# Shaping an antibody against a winged helix protein

A methionine at the end of a helix marks this site on a winged helix DNA-binding domain-containing protein from Sphingomonas. The binder is an antibody Fv, with VH and VL each numbered sequentially. Every structure and binding outcome here is computed, not measured.

Target: MTNIRILTAWAHALAYITRETPVRLSVAQLAVFALAALGDRMGTPVTFTQLHDALDGAPGGAIHTTYGVFFEERRGVRNLGWLRQERSVDDLRIKWLRLTPKGAEVLDAVLRHLETGEQD

Starting design: VH: EVQLVESGGGLVQPGGSLRLSCVASGFKIRYYLMNWVRQAPGKGLEWLSYIFELLNIIYYADSVKGRFTISRDNAKNSMYLQMNSLRAEDTAVYYCVRSGLFSLKLFDRDDDESWGQGTLVTVSS VL: DIVMTQSPLSLPVTPGEPASISCRSSQSLNLYNINRLDWYLQKPGQSPQLLIYLASNRASGVPDRFSGSGSGTDFTLKISRVEAEDVGVYYCMQNQGHRTFGQGTRLEIK

Computed backbone of the complex, before any changes:
């Protein structure tokens, strides 16, 4: 019974992401968002390079394509706007991945689906 | 029950080395941001280092970078701090800390920030 | 590095009266209205404990007489009615950059 509730919650969260995302996301892209969000929420933000290393060599030639979809658009091409880059105060060459307000709303909705399924 | 127990402190001469251990129980360290924080006698707190496997993160404060190395052993559920080239100013109580998951609010009280009791390191001739 | 400055460094209080501790950062801690500023209490002979996270949220088990406020560079911890068990050293800590503590405020019963 507990395992079926966990599976239901996971399925609801994935369905939410699929319906509410105006672009097609790969599993690797979802992992990038989740890990960046975790880093930001834990107060240990991460660079894309750290996420690439954490994902153990995610698809090589697609690194820039893998997370670029999450940033705000600058040329009329719609991106999700869930993440932004912030330069480190200690070393301006380092660019941290941070949640935007929109990205935080998406994360909280996903977490609510997971929490609701666990409590049923 | 969540517990963190530090050990390995003691008296060491300047230039010497020590390895601190933190044994965790009640949770698995591989899933948490784990930290070392120190407090010199009669002084304030200094956040020294942290490690988080999921994000592949290791950090060192400038005061110890290059001299101290944080590591973990998931099979022993333990975290370590290797301290080399010790100086008098490294004299402190060293705390093992598990960071909490406060911003997520998905879990019960076991996800709160937890501190060990500390282990004293004295660097003196 | 973000420098955290606390005031006062020593705070004698009469039991039952309010207390207020100020913390100022050398750089803004505000990011999208989230201020990454935490407060800690170290009671005599004990390890530090988290009181307030993200400027204003009480950690589990912390009495509601403790409150945090502020934004940007200026933050305040308030105790509405000080009790004997509140004696200790209070630290602010920023988590916007690499974690750094203030120098501490010693609260004592006079």
């Amino acid at each position: 019974m507990t395992n079926i509730r966990i599976l239901t919650a996971w399925a609801h969260a994935l369905a939410y992401i699929t319906r509410e995302t105006p672009v097609r996301l790969s599993v690797a892209q979802l992992a990038v968002f989740a890990l960046a969000a975790l880093g930001d929420r834990m107060g240990t933000p991460v660079t894309f390079t750290q996420l690439h290393d954490a994902l153990d060599g995610a698809p090589g030639g697609a690194i820039h394509t893998t997370y670029g979809v999450f940033f705000e658009e600058r040329r009329g091409v719609r991106n999700l706007g869930w993440l932004r880059q912030e330069r480190s105060v200690d070393d301006l060459r380092i660019k941290w991945l941070r949640l935007t307000p929109k990205g935080a709303e998406v994360l909280d909705a996903v977490l609510r689906h997971l929490e609701t399924g666990e409590q049923d | 029950e969540v517990q963190l127990v530090e050990s390995g402190g003691g008296l060491v001469q300047p230039g010497g080395s020590l390895r601190l251990s933190c044994v965790a129980s009640g949770f698995k360290i591989r899933y948490y941001l784990m930290n070392w924080v120190r407090q010199a006698p009669g002084k304030g707190l200094e956040w020294l280092s942290y490690i988080f496997e999921l994000l592949n993160i290791i950090y060192y404060a400038d005061s110890v970078k290059g001299r101290f190395t944080i590591s973990r052993d998931n099979a022993k559920n333990s975290m370590y701090l290797q301290m080399n080239s010790l100086r008098a100013e490294d004299t402190a109580v060293y705390y093992c800390v598990r960071s909490g998951l406060f911003s997520l609010k998905l879990f019960d009280r076991d996800d709160d920030e937890s501190w060990g009791q500390g282990t004293l390191v004295t660097v003196s001739s | 590095d973000i420098v955290m400055t606390q005031s006062p460094l020593s705070l004698p209080v009469t039991p039952g009266e309010p207390a207020s501790i100020s913390c100022r950062s050398s750089q803004s801690l505000n990011l999208y209205n989230i201020n990454r500023l935490d407060w800690y209490l170290q009671k005599p002979g004990q390890s530090p404990q988290l009181l307030i996270y993200l400027a204003s949220n009480r950690a589990s088990g912390v009495p509601d007489r403790f409150s945090g406020s502020g934004s940007g560079t200026d933050f305040t911890l308030k105790i509405s009615r000080v009790e004997a068990e509140d004696v200790g050293v209070y630290y602010c800590m920023q988590n916007q950059g690499h974690r750094t503590f203030g120098q501490g405020t010693r609260l004592e019963i006079k």

Initially, VH Leu33 and Leu101 rest against that methionine, target Met42, while VL Arg99 hydrogen-bonds to its backbone. CDR-H2 covers a hydrophobic patch formed by target Leu35, Leu38 and Val46, and VL Arg36 makes a salt bridge with target Asp40. Each round mutates the reference, meaning the best design so far.

## Round 1: VH Y50F and F52R

If VH Y50F and F52R were the only differences from the reference, would binding remain the same?

Prediction: No, it would decrease. VH Tyr50 originally contacts target Thr44, and VH Phe52 contacts target Leu38. The variant cannot be placed reliably and is dropped. A charge beside the hydrophobic patch may be costly, though the lost hydroxyl could also matter.

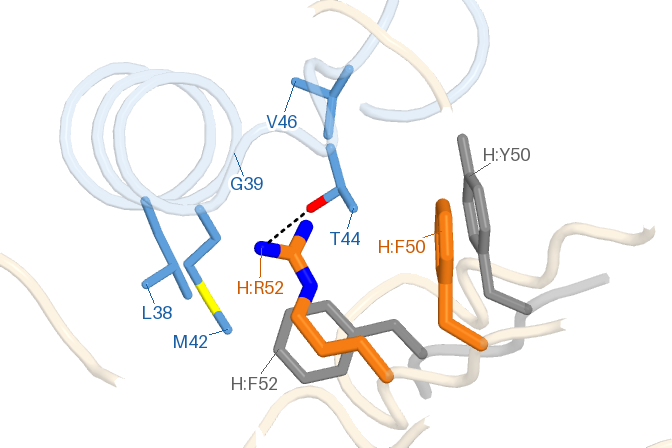
VH Y50F and F52R near target Leu38 and Thr44, with old side chains gray, new ones orange and target residues blue. In every panel, a dashed line is a polar contact in that particular model; the discussion ignores those that don't recur across predictions.

## Round 2: VH L55Y and I57Y

After VH L55Y and I57Y, how well does the antibody bind?

Prediction: Probably less well. VH Leu55 meets target Leu35 and Val46, while VH Ile57 meets target Thr44 and Val46. Tyrosines may be too bulky here, but their placement is uncertain. The reference stands.

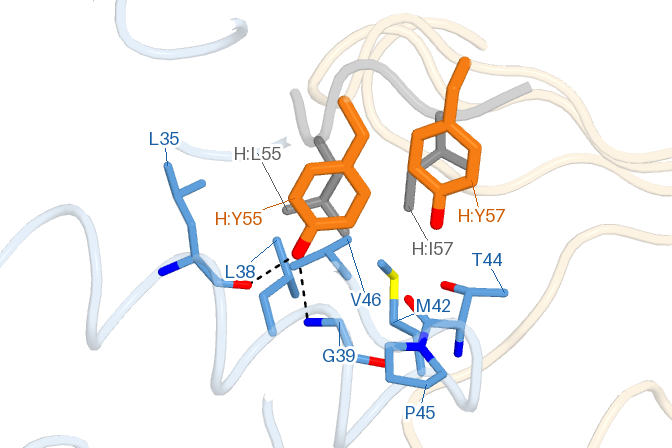
VH L55Y and I57Y beside target Leu35, Thr44 and Val46.

## Round 3: VH L55I

Does VH L55I leave the target bound more firmly?

Prediction: No, about as firmly. Isoleucine preserves the contacts with target Leu35 and Val46 and also reaches Leu51. Either similarly sized aliphatic residue seems to fit, and leucine stays.

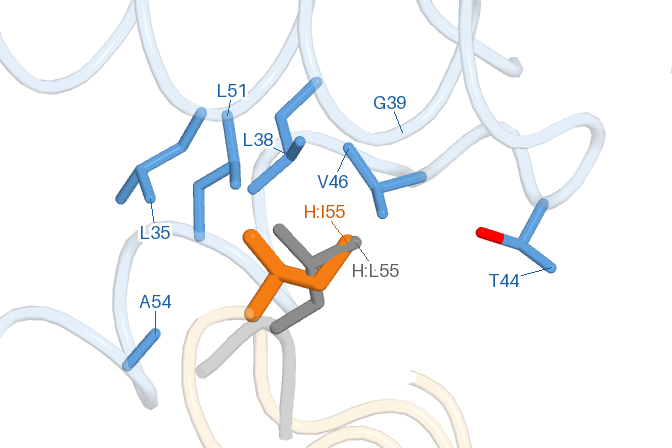
VH L55I among target Leu35, Val46 and Leu51.

## Round 4: VL G97P

Does binding drop with VL G97P?

Prediction: No, it climbs. Glycine has no consistent partner, whereas proline sits against target Pro45 and may stiffen CDR-L3. VH Leu104 gains contact with target Arg41, although the VL Gln96 backbone loses its hydrogen bond to target Arg98. The mutation joins the reference.

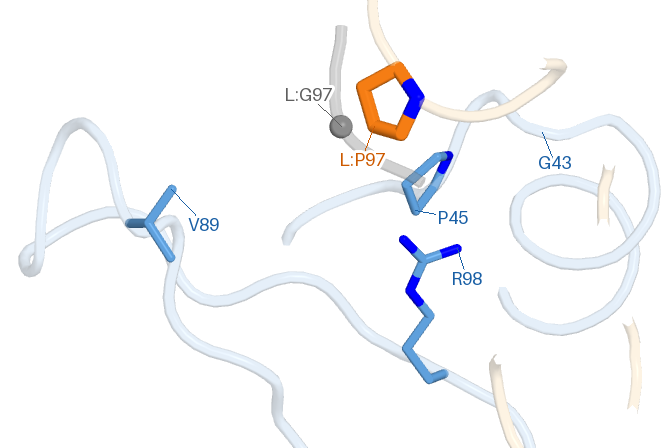
VL G97P near target Pro45 and Arg98.

## Round 5: VH E53S and L106I

Do VH E53S and L106I make a stronger or weaker binder?

Prediction: Weaker. In the reference, VH Glu53 makes no lasting contact and VH Leu106 lies against target Leu111. Without a dependable model of the variant complex, the cause is unclear. Neither mutation is kept.

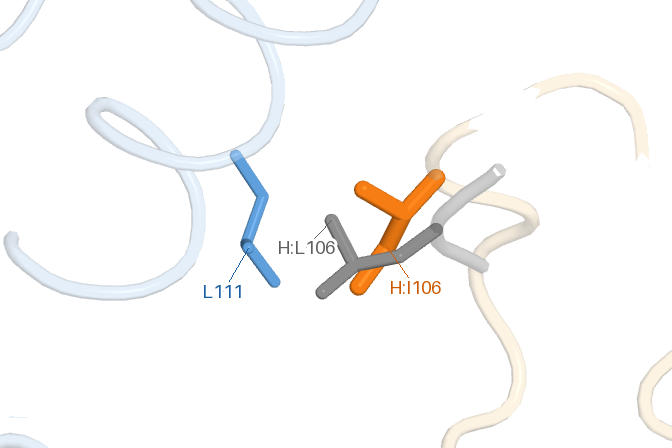
VH L106I beside target Leu111.

## Round 6: VH G100D and F107D

With VH G100D and F107D, does the antibody hold on as well as before?

Prediction: No, less well. VH Gly100 grazes target Met42, and VH Phe107 has no regular target partner. The aspartates might bury charge near the methionine or reshape CDR-H3, but no trustworthy arrangement emerges. Both are discarded.

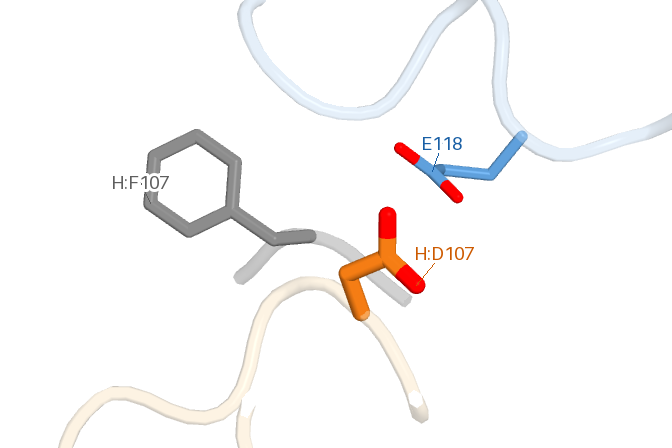
VH F107D with target Glu118.

## Round 7: VH R30F

If VH R30F were the only change, would binding remain the same?

Prediction: Yes, roughly the same. Neither side chain consistently reaches the target. Elsewhere, VH Phe52 picks up target Met42 and VL Asn95 picks up target Gly43, without evident benefit. Arginine stays.

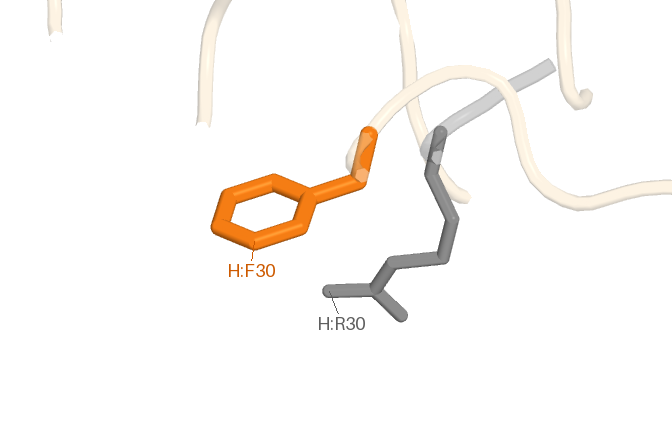
VH R30F, with no target residue near enough to draw.

## Round 8: VL N95T

After VL N95T, how well does the antibody bind?

Prediction: Probably better. Asparagine brushes target Met42 and Gly43, and threonine brushes only Gly43. The benefit may be indirect: VL His98 gains a backbone-to-backbone hydrogen bond with target Gly43, while VL Arg36 loses its bond to the backbone of target Arg41. Threonine is carried forward.

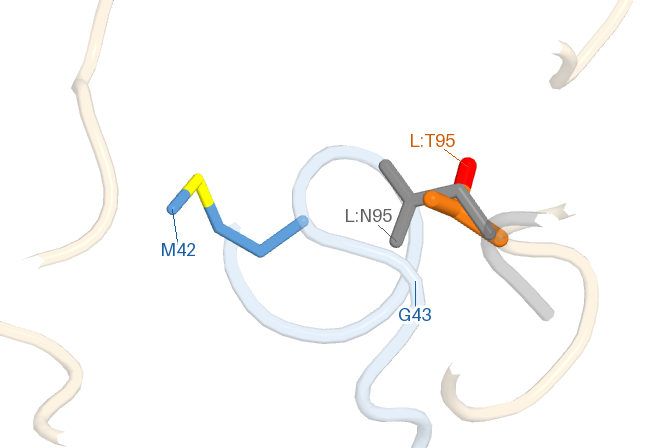
VL N95T beside target Met42 and Gly43.

## Round 9: VH D110H and VL Y32L

Do VH D110H and VL Y32L leave the target bound more firmly?

Prediction: Yes, more firmly. VL Leu32 retains the tyrosine's contacts with target Leu99, Thr100 and Pro101, but gives up Arg84. Leucine plausibly suits this largely nonpolar stretch. Neither residue at VH 110 engages the target steadily, yet an indirect effect is possible, so credit cannot be assigned. Both mutations enter the reference.

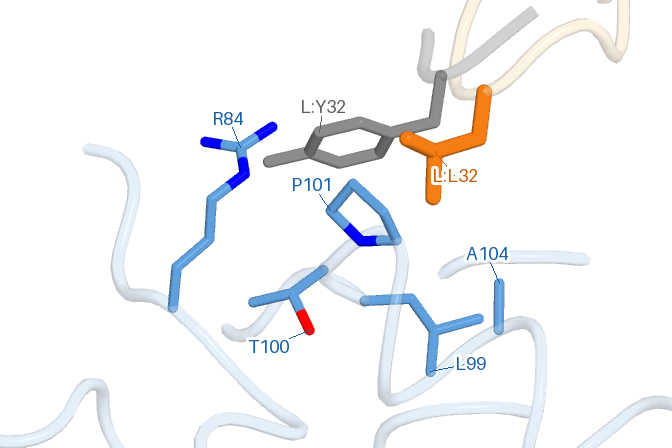
VL Y32L near target Arg84, Leu99, Thr100 and Pro101.

## Round 10: VH L54I and N56S

Does binding drop with VH L54I and N56S?

Prediction: No, it climbs. The partners are unchanged: target Leu35 for VH 54 and target Ala54 for VH 56. The pair may help the loops settle, since VH Phe52, Leu55 and Ser103 gain contact with target Met42, Leu38 and Arg41, respectively. VL Ile34 lets go of target Arg41. Both mutations are kept.

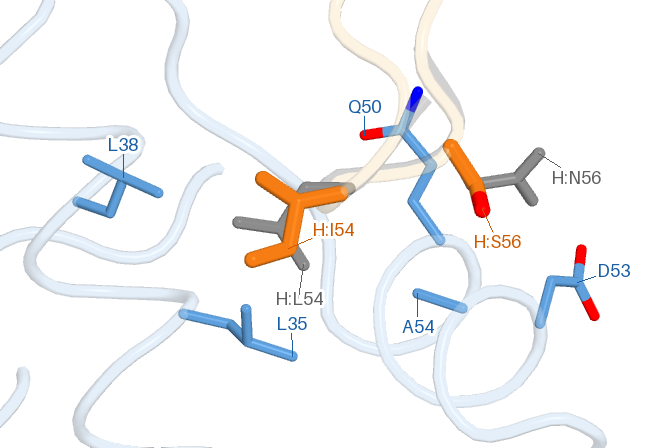
VH L54I and N56S near target Leu35 and Ala54.

## Round 11: VH L55G and VL Q96I

Do VH L55G and VL Q96I make a stronger or weaker binder?

Prediction: Much weaker. VH Leu55 nestles among target Leu35, Leu38 and Val46, whereas VL Gln96 only skims target Glu86 and Arg98. Removing the leucine side chain is a plausible cause, but the mutations come together and the variant's position is unresolved. The reference stands.

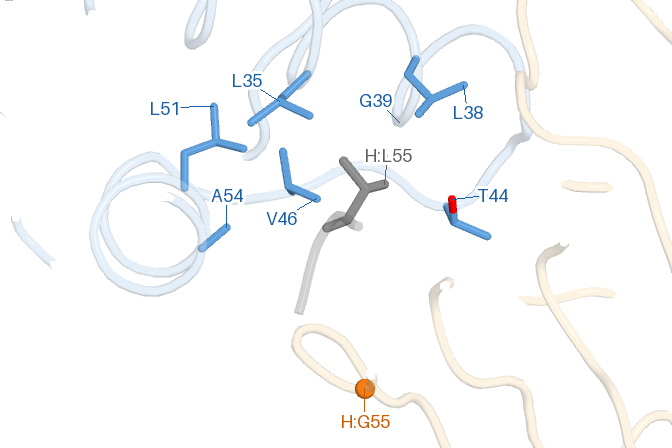
VH L55G, overlaid on the earlier design's pose, near target Leu35, Leu38 and Val46.

## Round 12: VL R99I

With VL R99I, does the antibody hold on as well as before?

Prediction: No, far less well. Isoleucine's side chain cannot replace arginine's hydrogen bond to the target Met42 backbone, and it finds no stable contact. VH Ile54, Ser103 and Leu104 also lose target Leu35, Arg41 and Leu38, respectively. The arginine appears to anchor the wider interface and is retained.

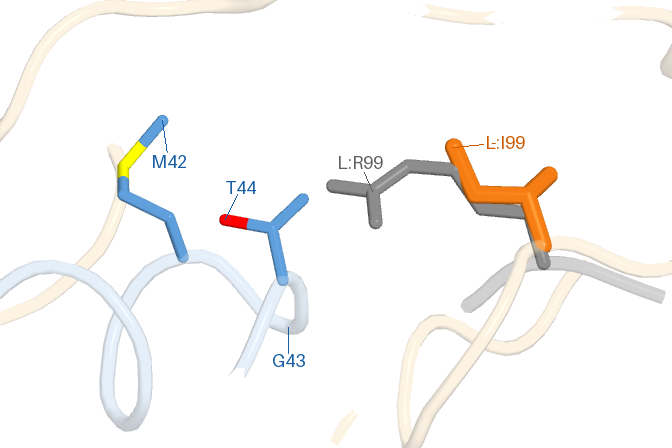
VL R99I beside target Met42, Gly43 and Thr44.

## Round 13: VH I54F

If VH I54F were the only change, would binding remain the same?

Prediction: No, it would decrease. Phenylalanine keeps target Leu35 and adds Leu38, but VH Ile57 loses target Val46 and VH Ser103 loses its packing against target Arg41. The larger ring may shift how the antibody sits. Isoleucine stays.

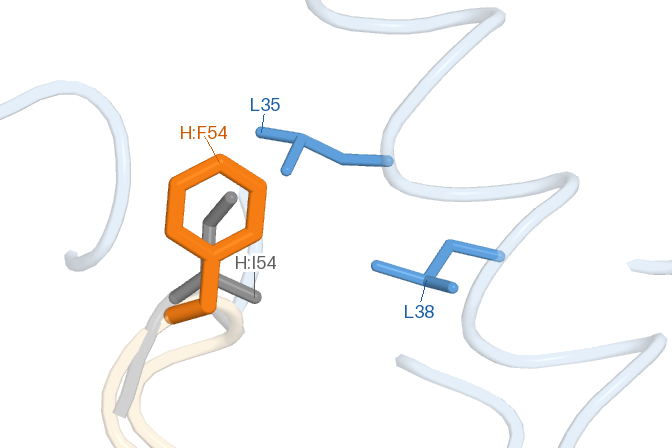
VH I54F beside target Leu35 and Leu38.

## Round 14: VH F52L

After VH F52L, how well does the antibody bind?

Prediction: Probably less well. Phenylalanine presses against target Leu38 and Met42, while leucine merely grazes Met42 and Thr44. VH Leu101 and Leu104 also lose target Met42 and Leu38, respectively. Poorer packing seems to outweigh any relief from separating the positive charges of VL Arg36 and target Arg98. Phenylalanine stays.

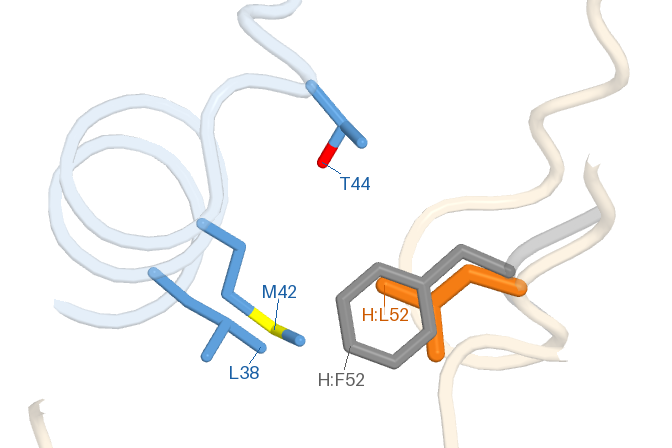
VH F52L near target Leu38, Met42 and Thr44.

## The resulting design

The best design is the reference from round 10, carrying VH L54I, N56S and D110H with VL Y32L, N95T and G97P. It is predicted to bind far better than the start, with moderate confidence in the modelled interface.

Final design: VH: EVQLVESGGGLVQPGGSLRLSCVASGFKIRYYLMNWVRQAPGKGLEWLSYIFEILSIIYYADSVKGRFTISRDNAKNSMYLQMNSLRAEDTAVYYCVRSGLFSLKLFDRHDDESWGQGTLVTVSS VL: DIVMTQSPLSLPVTPGEPASISCRSSQSLNLLNINRLDWYLQKPGQSPQLLIYLASNRASGVPDRFSGSGSGTDFTLKISRVEAEDVGVYYCMQTQPHRTFGQGTRLEIK

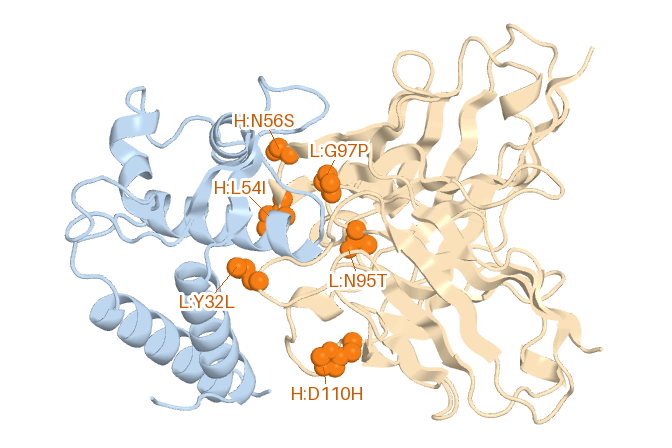
The final complex, with the target pale blue, the binder pale orange and mutated side chains as orange spheres.

## What this target wants

The predictions favor closely fitted hydrophobic side chains over target Leu35, Leu38, Met42 and Val46: an aromatic ring at VH 52 and medium-sized aliphatic residues at VH 54, 55 and 57. VH Leu33, Leu101 and Leu104 extend that cover.

They also favor hydrogen bonds to the target backbone, notably from VL Arg99 to target Met42. Proline at VL 97 adds packing against target Pro45, and threonine at VL 95 may help VL His98 pair with target Gly43.

The changes to avoid, on these predictions, are removing the hydrogen-bond donor at VL 99, shrinking VH 52 and enlarging VH 54. Charge at VH 52, 100 or 107, tyrosines at VH 55 and 57, and glycine at VH 55 also look unfavorable, though that evidence comes only from paired mutations.